An arginine on a loop between two helices is the landmark of this site on the target, a co-chaperone DjlA N-terminal domain-containing protein from Myxococcota. The binder was a nanobody, numbered here sequentially rather than by an antibody scheme. All structures and binding outcomes below came from computer prediction, not from measurement.

Target sequence: MDTRTAKCLLLTKVLVADGIMTENERGFLDGAMNRMGLSPDERRRVLNLDGWDDAEQALVGLSNEEKQELVGQLVDAASSDGRLSPLEAQMVKRISAALGVQS

Starting nanobody: QVQLVESGGGLVQAGGSLRLSCAASGSISDDNTNGWYRQAPGKQRELVAAIILVNYTKYADSVKGRFTISRDNAKNTVYLQMNSLKPGDTAVYYCNLQDYTGLSSDDYWGQGTQVTVSS

The predicted pose of the binder on its target:
Amino acid sequence: MDTRTAKCLLLTKVLVADGIMTENERGFLDGAMNRMGLSPDERRRVLNLDGWDDAEQALVGLSNEEKQELVGQLVDAASSDGRLSPLEAQMVKRISAALGVQS
Amino acid sequence: QVQLVESGGGLVQAGGSLRLSCAASGSISDDNTNGWYRQAPGKQRELVAAIILVNYTKYADSVKGRFTISRDNAKNTVYLQMNSLKPGDTAVYYCNLQDYTGLSSDDYWGQGTQVTVSS
Repeated sequence: MDTRTAKCLLLTKVLVADGIMTENERGFLDGAMNRMGLSPDERRRVLNLDGWDDAEQALVGLSNEEKQELVGQLVDAASSDGRLSPLEAQMVKRISAALGVQS
Repeated sequence: QVQLVESGGGLVQAGGSLRLSCAASGSISDDNTNGWYRQAPGKQRELVAAIILVNYTKYADSVKGRFTISRDNAKNTVYLQMNSLKPGDTAVYYCNLQDYTGLSSDDYWGQGTQVTVSS
């Protein structure tokens, strides 16, 4: 799995942690996919959480600095008012533990 | 039950600096999100700065480069260093703590401290 697609899958998983993705959250995700240059097929996979189970494994090869940056991007996406929901915070912590970094 | 007490507000001339402190009655940790918010008369409360979980910081665009949030877990205290103050920074500043320990978040607010920036 490509690292760009894996990052967007993790982002999607965090943003839907409390349920259905809002229009604002969808806009944020679309912006991220645009910046990473995802193809229409890759975007469809991300929006359907297709391959989410493998996304963490696809990213274990990143440096610790890259993993920390990724977690920061997940937090930034989910915290537009400086606050996370309890389920978003749990998901960020779960992903951070799977990557072997502190959240 | 956590209580938050802000201090360090006051009157300052434009271009000056203030350091706000928020003392928590309980332990704070990297499992929390701590933030500073402000509300000017007739306006809605707005985010100023936050430390989210371990070390992610977020700032309002209007304060970037001028304000710095920091956290001292050993002292159970969150700080806001406010430099190059402008009259538009005049507001009541509130400390916030979200504690994610357990299955739900607990949300705590301080009483606020007034910051007044004279031109």

That arginine, the target's R83, began in a salt bridge with the binder's D107 and a hydrogen bond with N96, while the binder's Y37 and Q98 rested against it. CDR2 covered a largely nonpolar surface around the target's V75, L84 and V92, and CDR3 reached over the target's P86. Each candidate was made from the incumbent, meaning the best design up to that point.

## Candidate 1: L53N, Y56H

Together, L53N and Y56H were predicted to impair binding severely. In CDR2, L53 had rested on the target's L84 and V92, while Y56 had covered G72, V75 and D76 and hydrogen-bonded to D76. The candidate could not be placed reliably. Losing nonpolar surface at both positions was a plausible cause, and the starting design stayed.

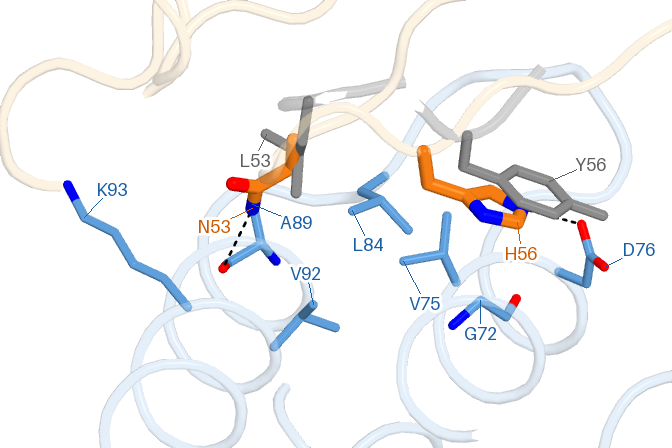
L53N and Y56H near the target's V75, D76, L84 and V92, with old side chains gray, new ones orange and target residues blue. In every panel, a dashed line is a polar contact in that particular model; the discussion ignores those that don't recur across predictions.

## Candidate 2: T33N, Y100W

With T33N and Y100W, predicted binding was reduced. T33 in CDR1 had only grazed the target's G82, whereas Y100 in CDR3 had lain against L84, P86 and A89 and hydrogen-bonded to the L84 backbone. Tryptophan is bulkier and lacks the hydroxyl, making it the likelier culprit, but no trustworthy pose emerged to check this.

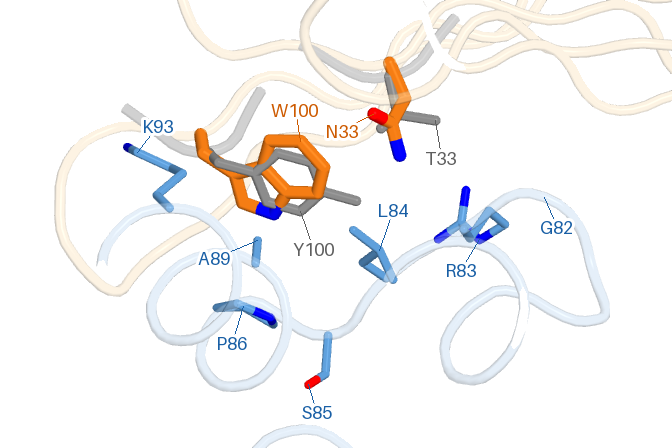
T33N and Y100W beside the target's G82, L84, P86 and A89.

## Candidate 3: V54G

V54G was predicted to improve binding and was carried forward. This CDR2 valine had touched the target's last two residues, Q102 and S103, with a backbone-to-backbone hydrogen bond to S103. Glycine kept no lasting contact, so the contacts did not explain the gain. Its wider range of backbone angles may have relaxed the turn.

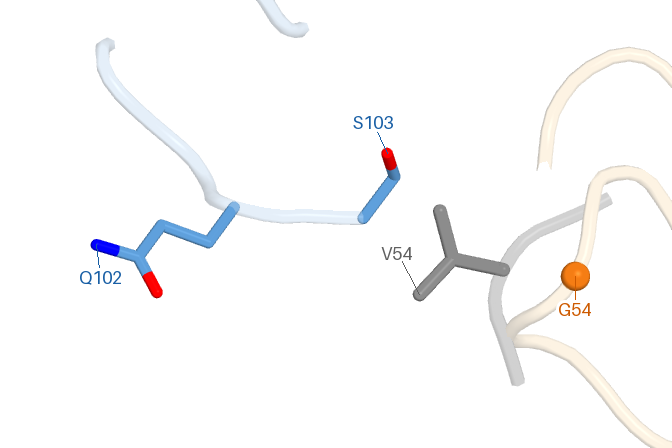
V54G next to the target's Q102 and S103.

## Candidate 4: I52L, L53I, Y100G

The combination of I52L, L53I and Y100G scored far below the incumbent. I52 had sat against the target's V75, G82 and L84, and L53 against L84, A89 and V92. Those two changes altered only branching, whereas Y100G removed a whole ring and its hydrogen bond. That looked the costliest loss, though three changes and an uncertain pose left the matter open.

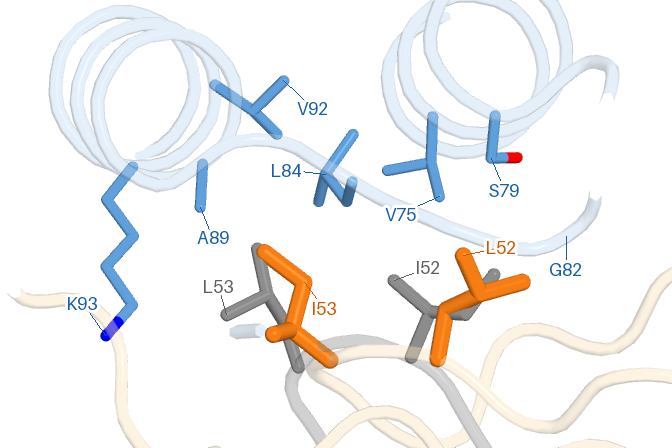
I52L and L53I among the target's V75, G82, L84 and V92.

## Candidate 5: D30S, N96W, G102L

D30S, N96W and G102L were predicted to be neutral as a set and were not kept. In CDR3, N96W traded a hydrogen bond to the target's R83 for packing against G82 and R83, possibly an even exchange. D30S gave up a faint contact with the target's S103, and binder position 102 stayed unengaged. The binder's D31 also gained packing against the target's K93.

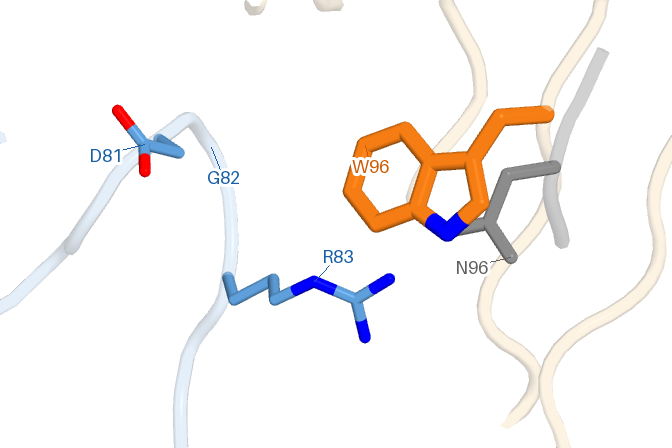
N96W at the target's D81, G82 and R83.

## Candidate 6: D107Q

D107Q alone made the modelled interaction weaker. The CDR3 salt bridge to the target's R83 became a hydrogen bond, and the binder's N96 lost its own bond to that arginine. Glutamine can accept a hydrogen bond but carries no charge, so the result suggested that R83 was better served by a carboxylate.

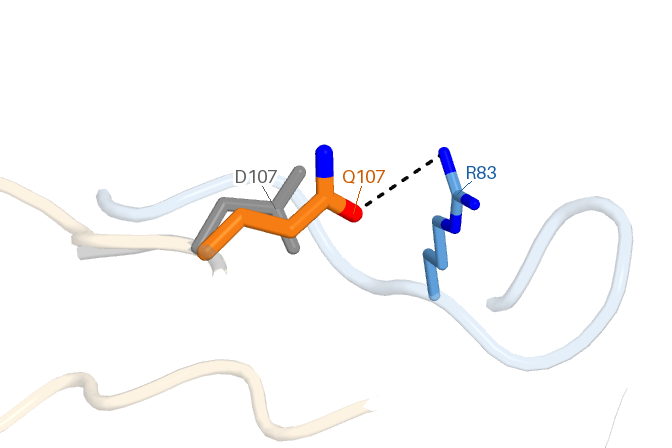
D107Q facing the target's R83.

## Candidate 7: I52Q, L53G, D107Y

I52Q, L53G and D107Y were predicted to be strongly deleterious. The CDR2 changes removed hydrophobic side chains from the target's V75, L84 and V92 surface, while D107Y removed the charge opposite R83. No dependable binding geometry was found, perhaps because two parts of the interface were disturbed at once.

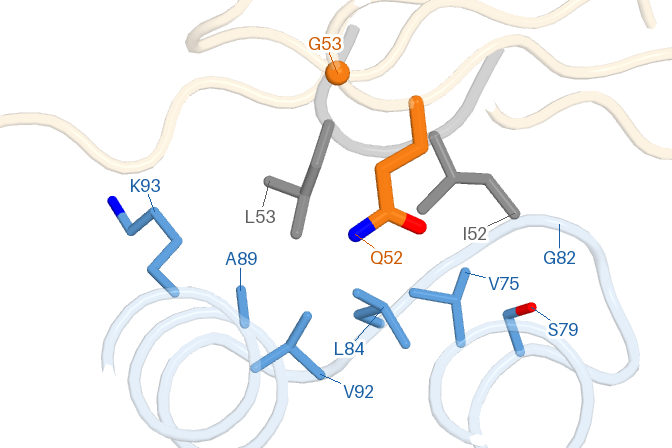
I52Q and L53G near the target's V75, L84 and V92, with the variant laid onto the earlier design's pose.

## Candidate 8: N55P

After N55P, predicted binding was essentially unchanged, and the incumbent stayed. The CDR2 asparagine had leaned on the target's S103, while proline only brushed Q68 and S103. Apparently the turn tolerated a rigid residue, and the old contact was worth little.

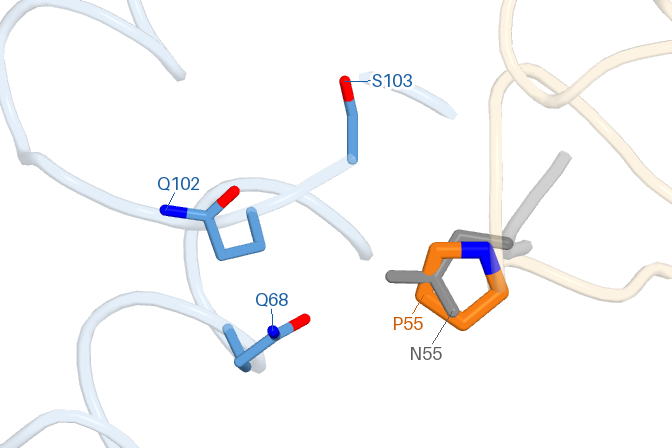
N55P with the target's Q68, Q102 and S103.

## Candidate 9: N34I, N55I, T57I

With N34I, N55I and T57I, the modelled interaction got much stronger, and all three were carried forward. Binder position 55 moved from the target's S103 to V71, a natural nonpolar partner for isoleucine. Positions 34 in CDR1 and 57 in CDR2 had no persistent target contact before or after. Elsewhere, the binder's L47, I52 and Y56 lost contact with the target's G82, L84 and V71, respectively.

The new hydrophobic pairing was the most visible explanation, but the other two isoleucines could have helped by shaping the loops.

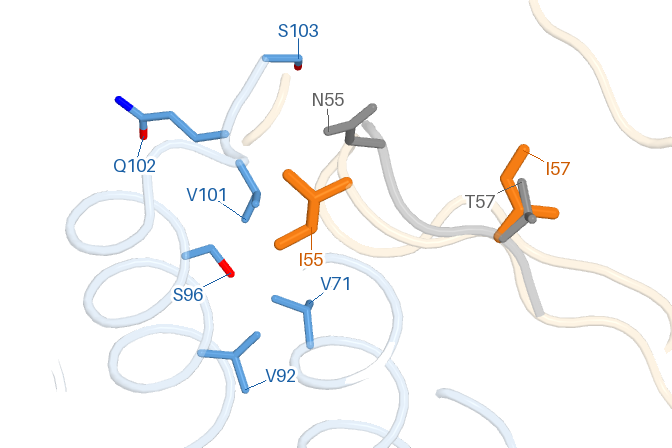
N55I and T57I near the target's V71, V101 and S103, with the old binder laid onto the new pose.

## Candidate 10: Y100F, L103G, D106E

The CDR3 changes Y100F, L103G and D106E were predicted to impair binding. Phenylalanine kept the ring contacts with the target's L84, P86 and A89 but lost the hydrogen bond to the L84 backbone. L103G trimmed already marginal contacts, and position 106 stayed off the target. The binder's L53, K58 and Q98 gained contacts without making up the difference. The missing hydroxyl was a reasonable suspect.

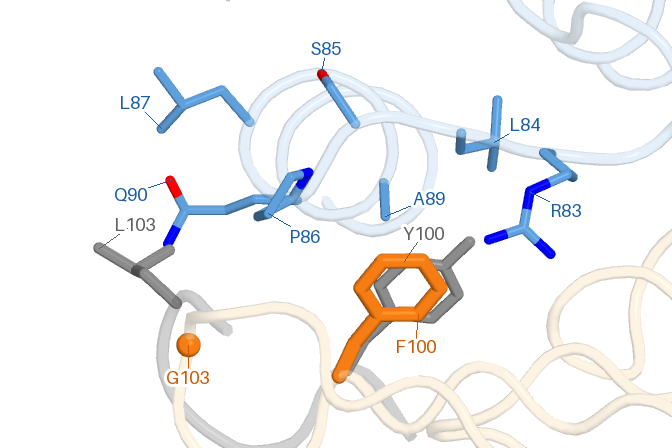
Y100F and L103G along the target's L84, P86, L87, A89 and Q90.

## Candidate 11: Y56N, N96I, D107L

Y56N, N96I and D107L sharply reduced predicted binding. Two polar partners of the target's R83 became hydrocarbon side chains, able neither to hydrogen-bond nor to balance its charge. Y56N also took away the ring that had covered the target's G72 and V75. The resulting pose was too uncertain to show new contacts.

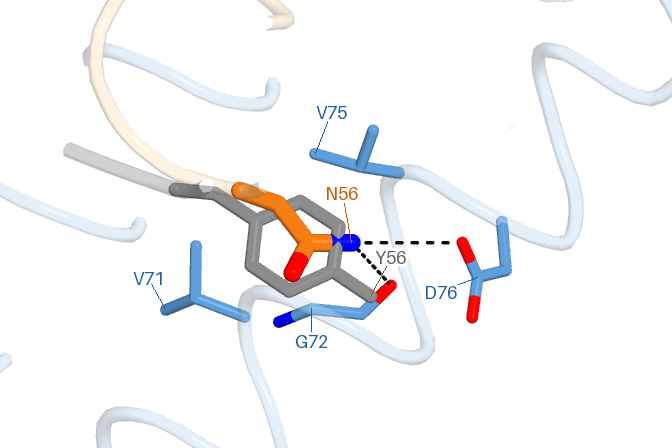
Y56N by the target's V71, G72, V75 and D76.

## Candidate 12: I52V, G54P, I55L

A candidate carrying I52V, G54P and I55L in CDR2 scored below the incumbent. V52 retained the target's V75 and G82, P54 picked up S96, and the binder's K58 gained contact with D81. L55, however, left the target's V71 for S103. Either that lost hydrophobic pairing or proline's constraint on the turn could have accounted for the decline.

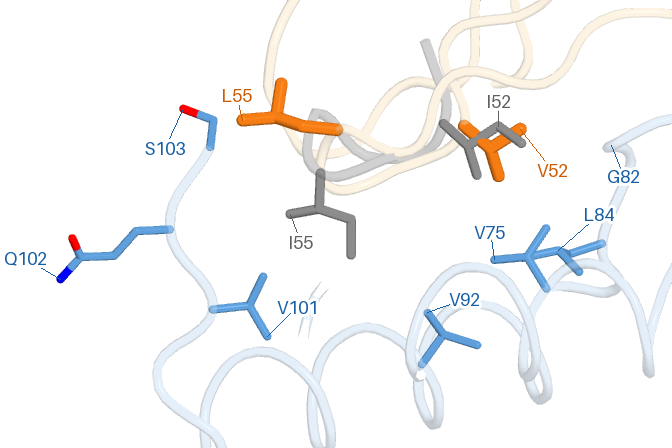
I52V and I55L near the target's V75, G82, V101 and S103.

## Candidate 13: I55V, Y100F, L103D

I55V, Y100F and L103D weakened the modelled interaction. The shorter V55 no longer reached the target's V71, and D103 merely skimmed Q90. F100 again lacked the hydrogen bond to the target's L84, though it gained a backbone hydrogen bond with K93. Extra packing by the binder's L47, I52 and L53 did not compensate. Both Y100F candidates had thus fallen short, although neither isolated that change.

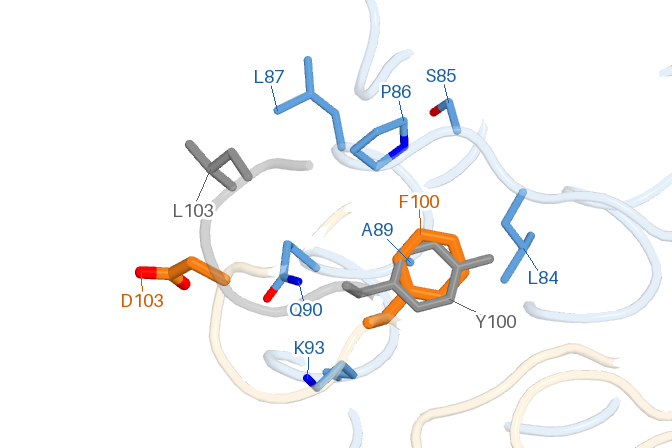
Y100F and L103D beside the target's L84, P86, Q90 and K93.

## Candidate 14: D30S, L53Y, I55Y

For D30S, L53Y and I55Y, predicted binding was greatly reduced. D30S lost a hydrogen bond to the target's S103. Y53 kept V92 and bonded to the A89 backbone, but gave up leucine's packing against A89 and K93. Y55 spread across the target's Q68, V71, V101 and S103. The contacts alone did not explain so large a drop; two added rings may have crowded CDR2.

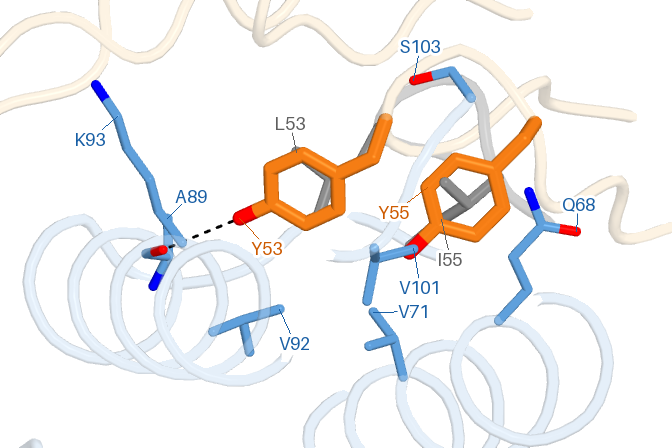
L53Y and I55Y near the target's V71, A89, V92 and K93, with the old binder laid onto the new pose.

## Candidate 15: I52V, D106E

The pair I52V and D106E was predicted to be beneficial and entered the incumbent. V52 held the target's V75 and G82 just as isoleucine had, and E106 made no stable contact. The binder's K58 gained packing against the target's D81, perhaps reflecting a subtle resettling. Each change had appeared in a lower-scoring candidate, which suggested that their companions had caused those earlier losses.

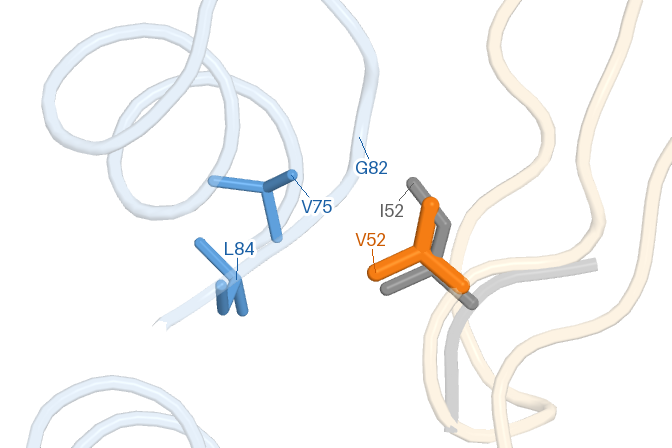
I52V against the target's V75, G82 and L84.

## Candidate 16: D31L

On its own, D31L was predicted to be deleterious. This CDR1 aspartate had lain against the target's K93 and formed a salt bridge with it, while leucine found no consistent partner. The binder's D30 gained a backbone hydrogen bond with K93, and V52 lost the target's G82. The charge pair seemed to be what mattered.

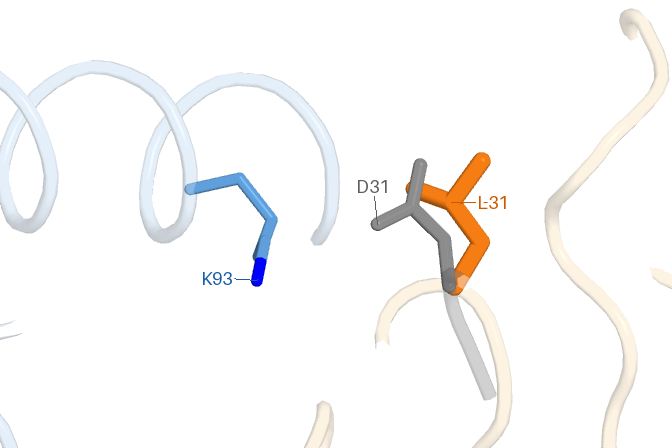
D31L opposite the target's K93.

## Candidate 17: D30N

D30N left predicted binding about the same and was not adopted. Neither residue held a regular contact with the target. Set beside D31L, this suggested that CDR1's negative charge was useful specifically where it met a positive partner.

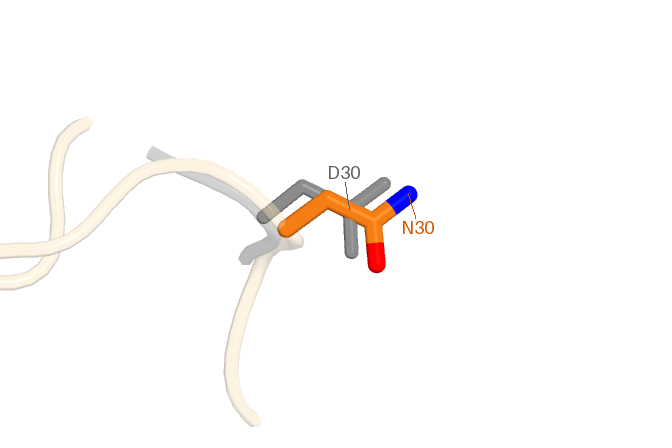
D30N, with no target residue close enough to be drawn.

## Candidate 18: Y56H, L103V

Y56H with L103V scored below the incumbent. Histidine still covered the target's G72 and V75 but lost both packing and the hydrogen bond with D76, probably because it has less reach than tyrosine. Binder position 103 remained peripheral, while V52 and I55 lost the target's G82 and Q102, respectively. Y56H was the likelier cause, though it was never tested alone.

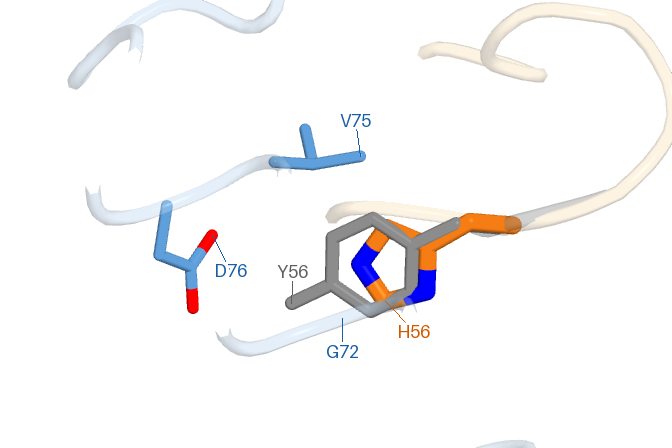
Y56H over the target's G72, V75 and D76.

## The final design and what the target favored

Candidate 15 was the best overall, carrying N34I, I52V, V54G, N55I, T57I and D106E. It scored far above the starting design, and its interface was predicted with confidence.

Final nanobody: QVQLVESGGGLVQAGGSLRLSCAASGSISDDNTIGWYRQAPGKQRELVAAIVLGIYIKYADSVKGRFTISRDNAKNTVYLQMNSLKPGDTAVYYCNLQDYTGLSSEDYWGQGTQVTVSS

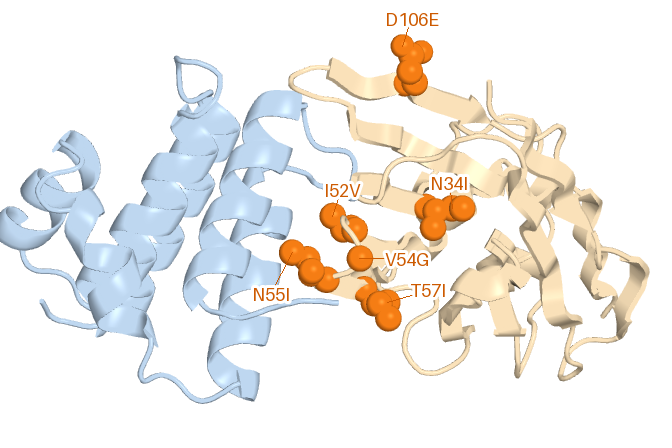
The whole final complex, with the target pale blue, the binder pale orange and side chains that differ from the start as orange spheres.

The predictions favored acidic side chains opposite the site's basic residues: the binder's D107 at the target's R83, and D31 at K93. Single changes supported both pairings. The binder's Y37, N96 and Q98 completed the setting for R83, and its K58 paired with the target's D76, although Y37, K58 and Q98 were never varied.

On the nonpolar surface, the predictions favored medium-sized aliphatic residues in CDR2: V52 on the target's V75 and G82, L53 on A89 and V92, and I55 on V71, with glycine at position 54 of the turn. They also favored tyrosine at binder positions 56 and 100, where a ring could pack while a hydroxyl reached the target's D76 or the L84 backbone. Apart from the glycine, these preferences were inferred from combined changes.

By the same predictions, the things to avoid were removing the charge at binder position 31 or 107, replacing either of those tyrosines, putting polar residues at 52 or 53, and loading 53 and 55 together with large rings.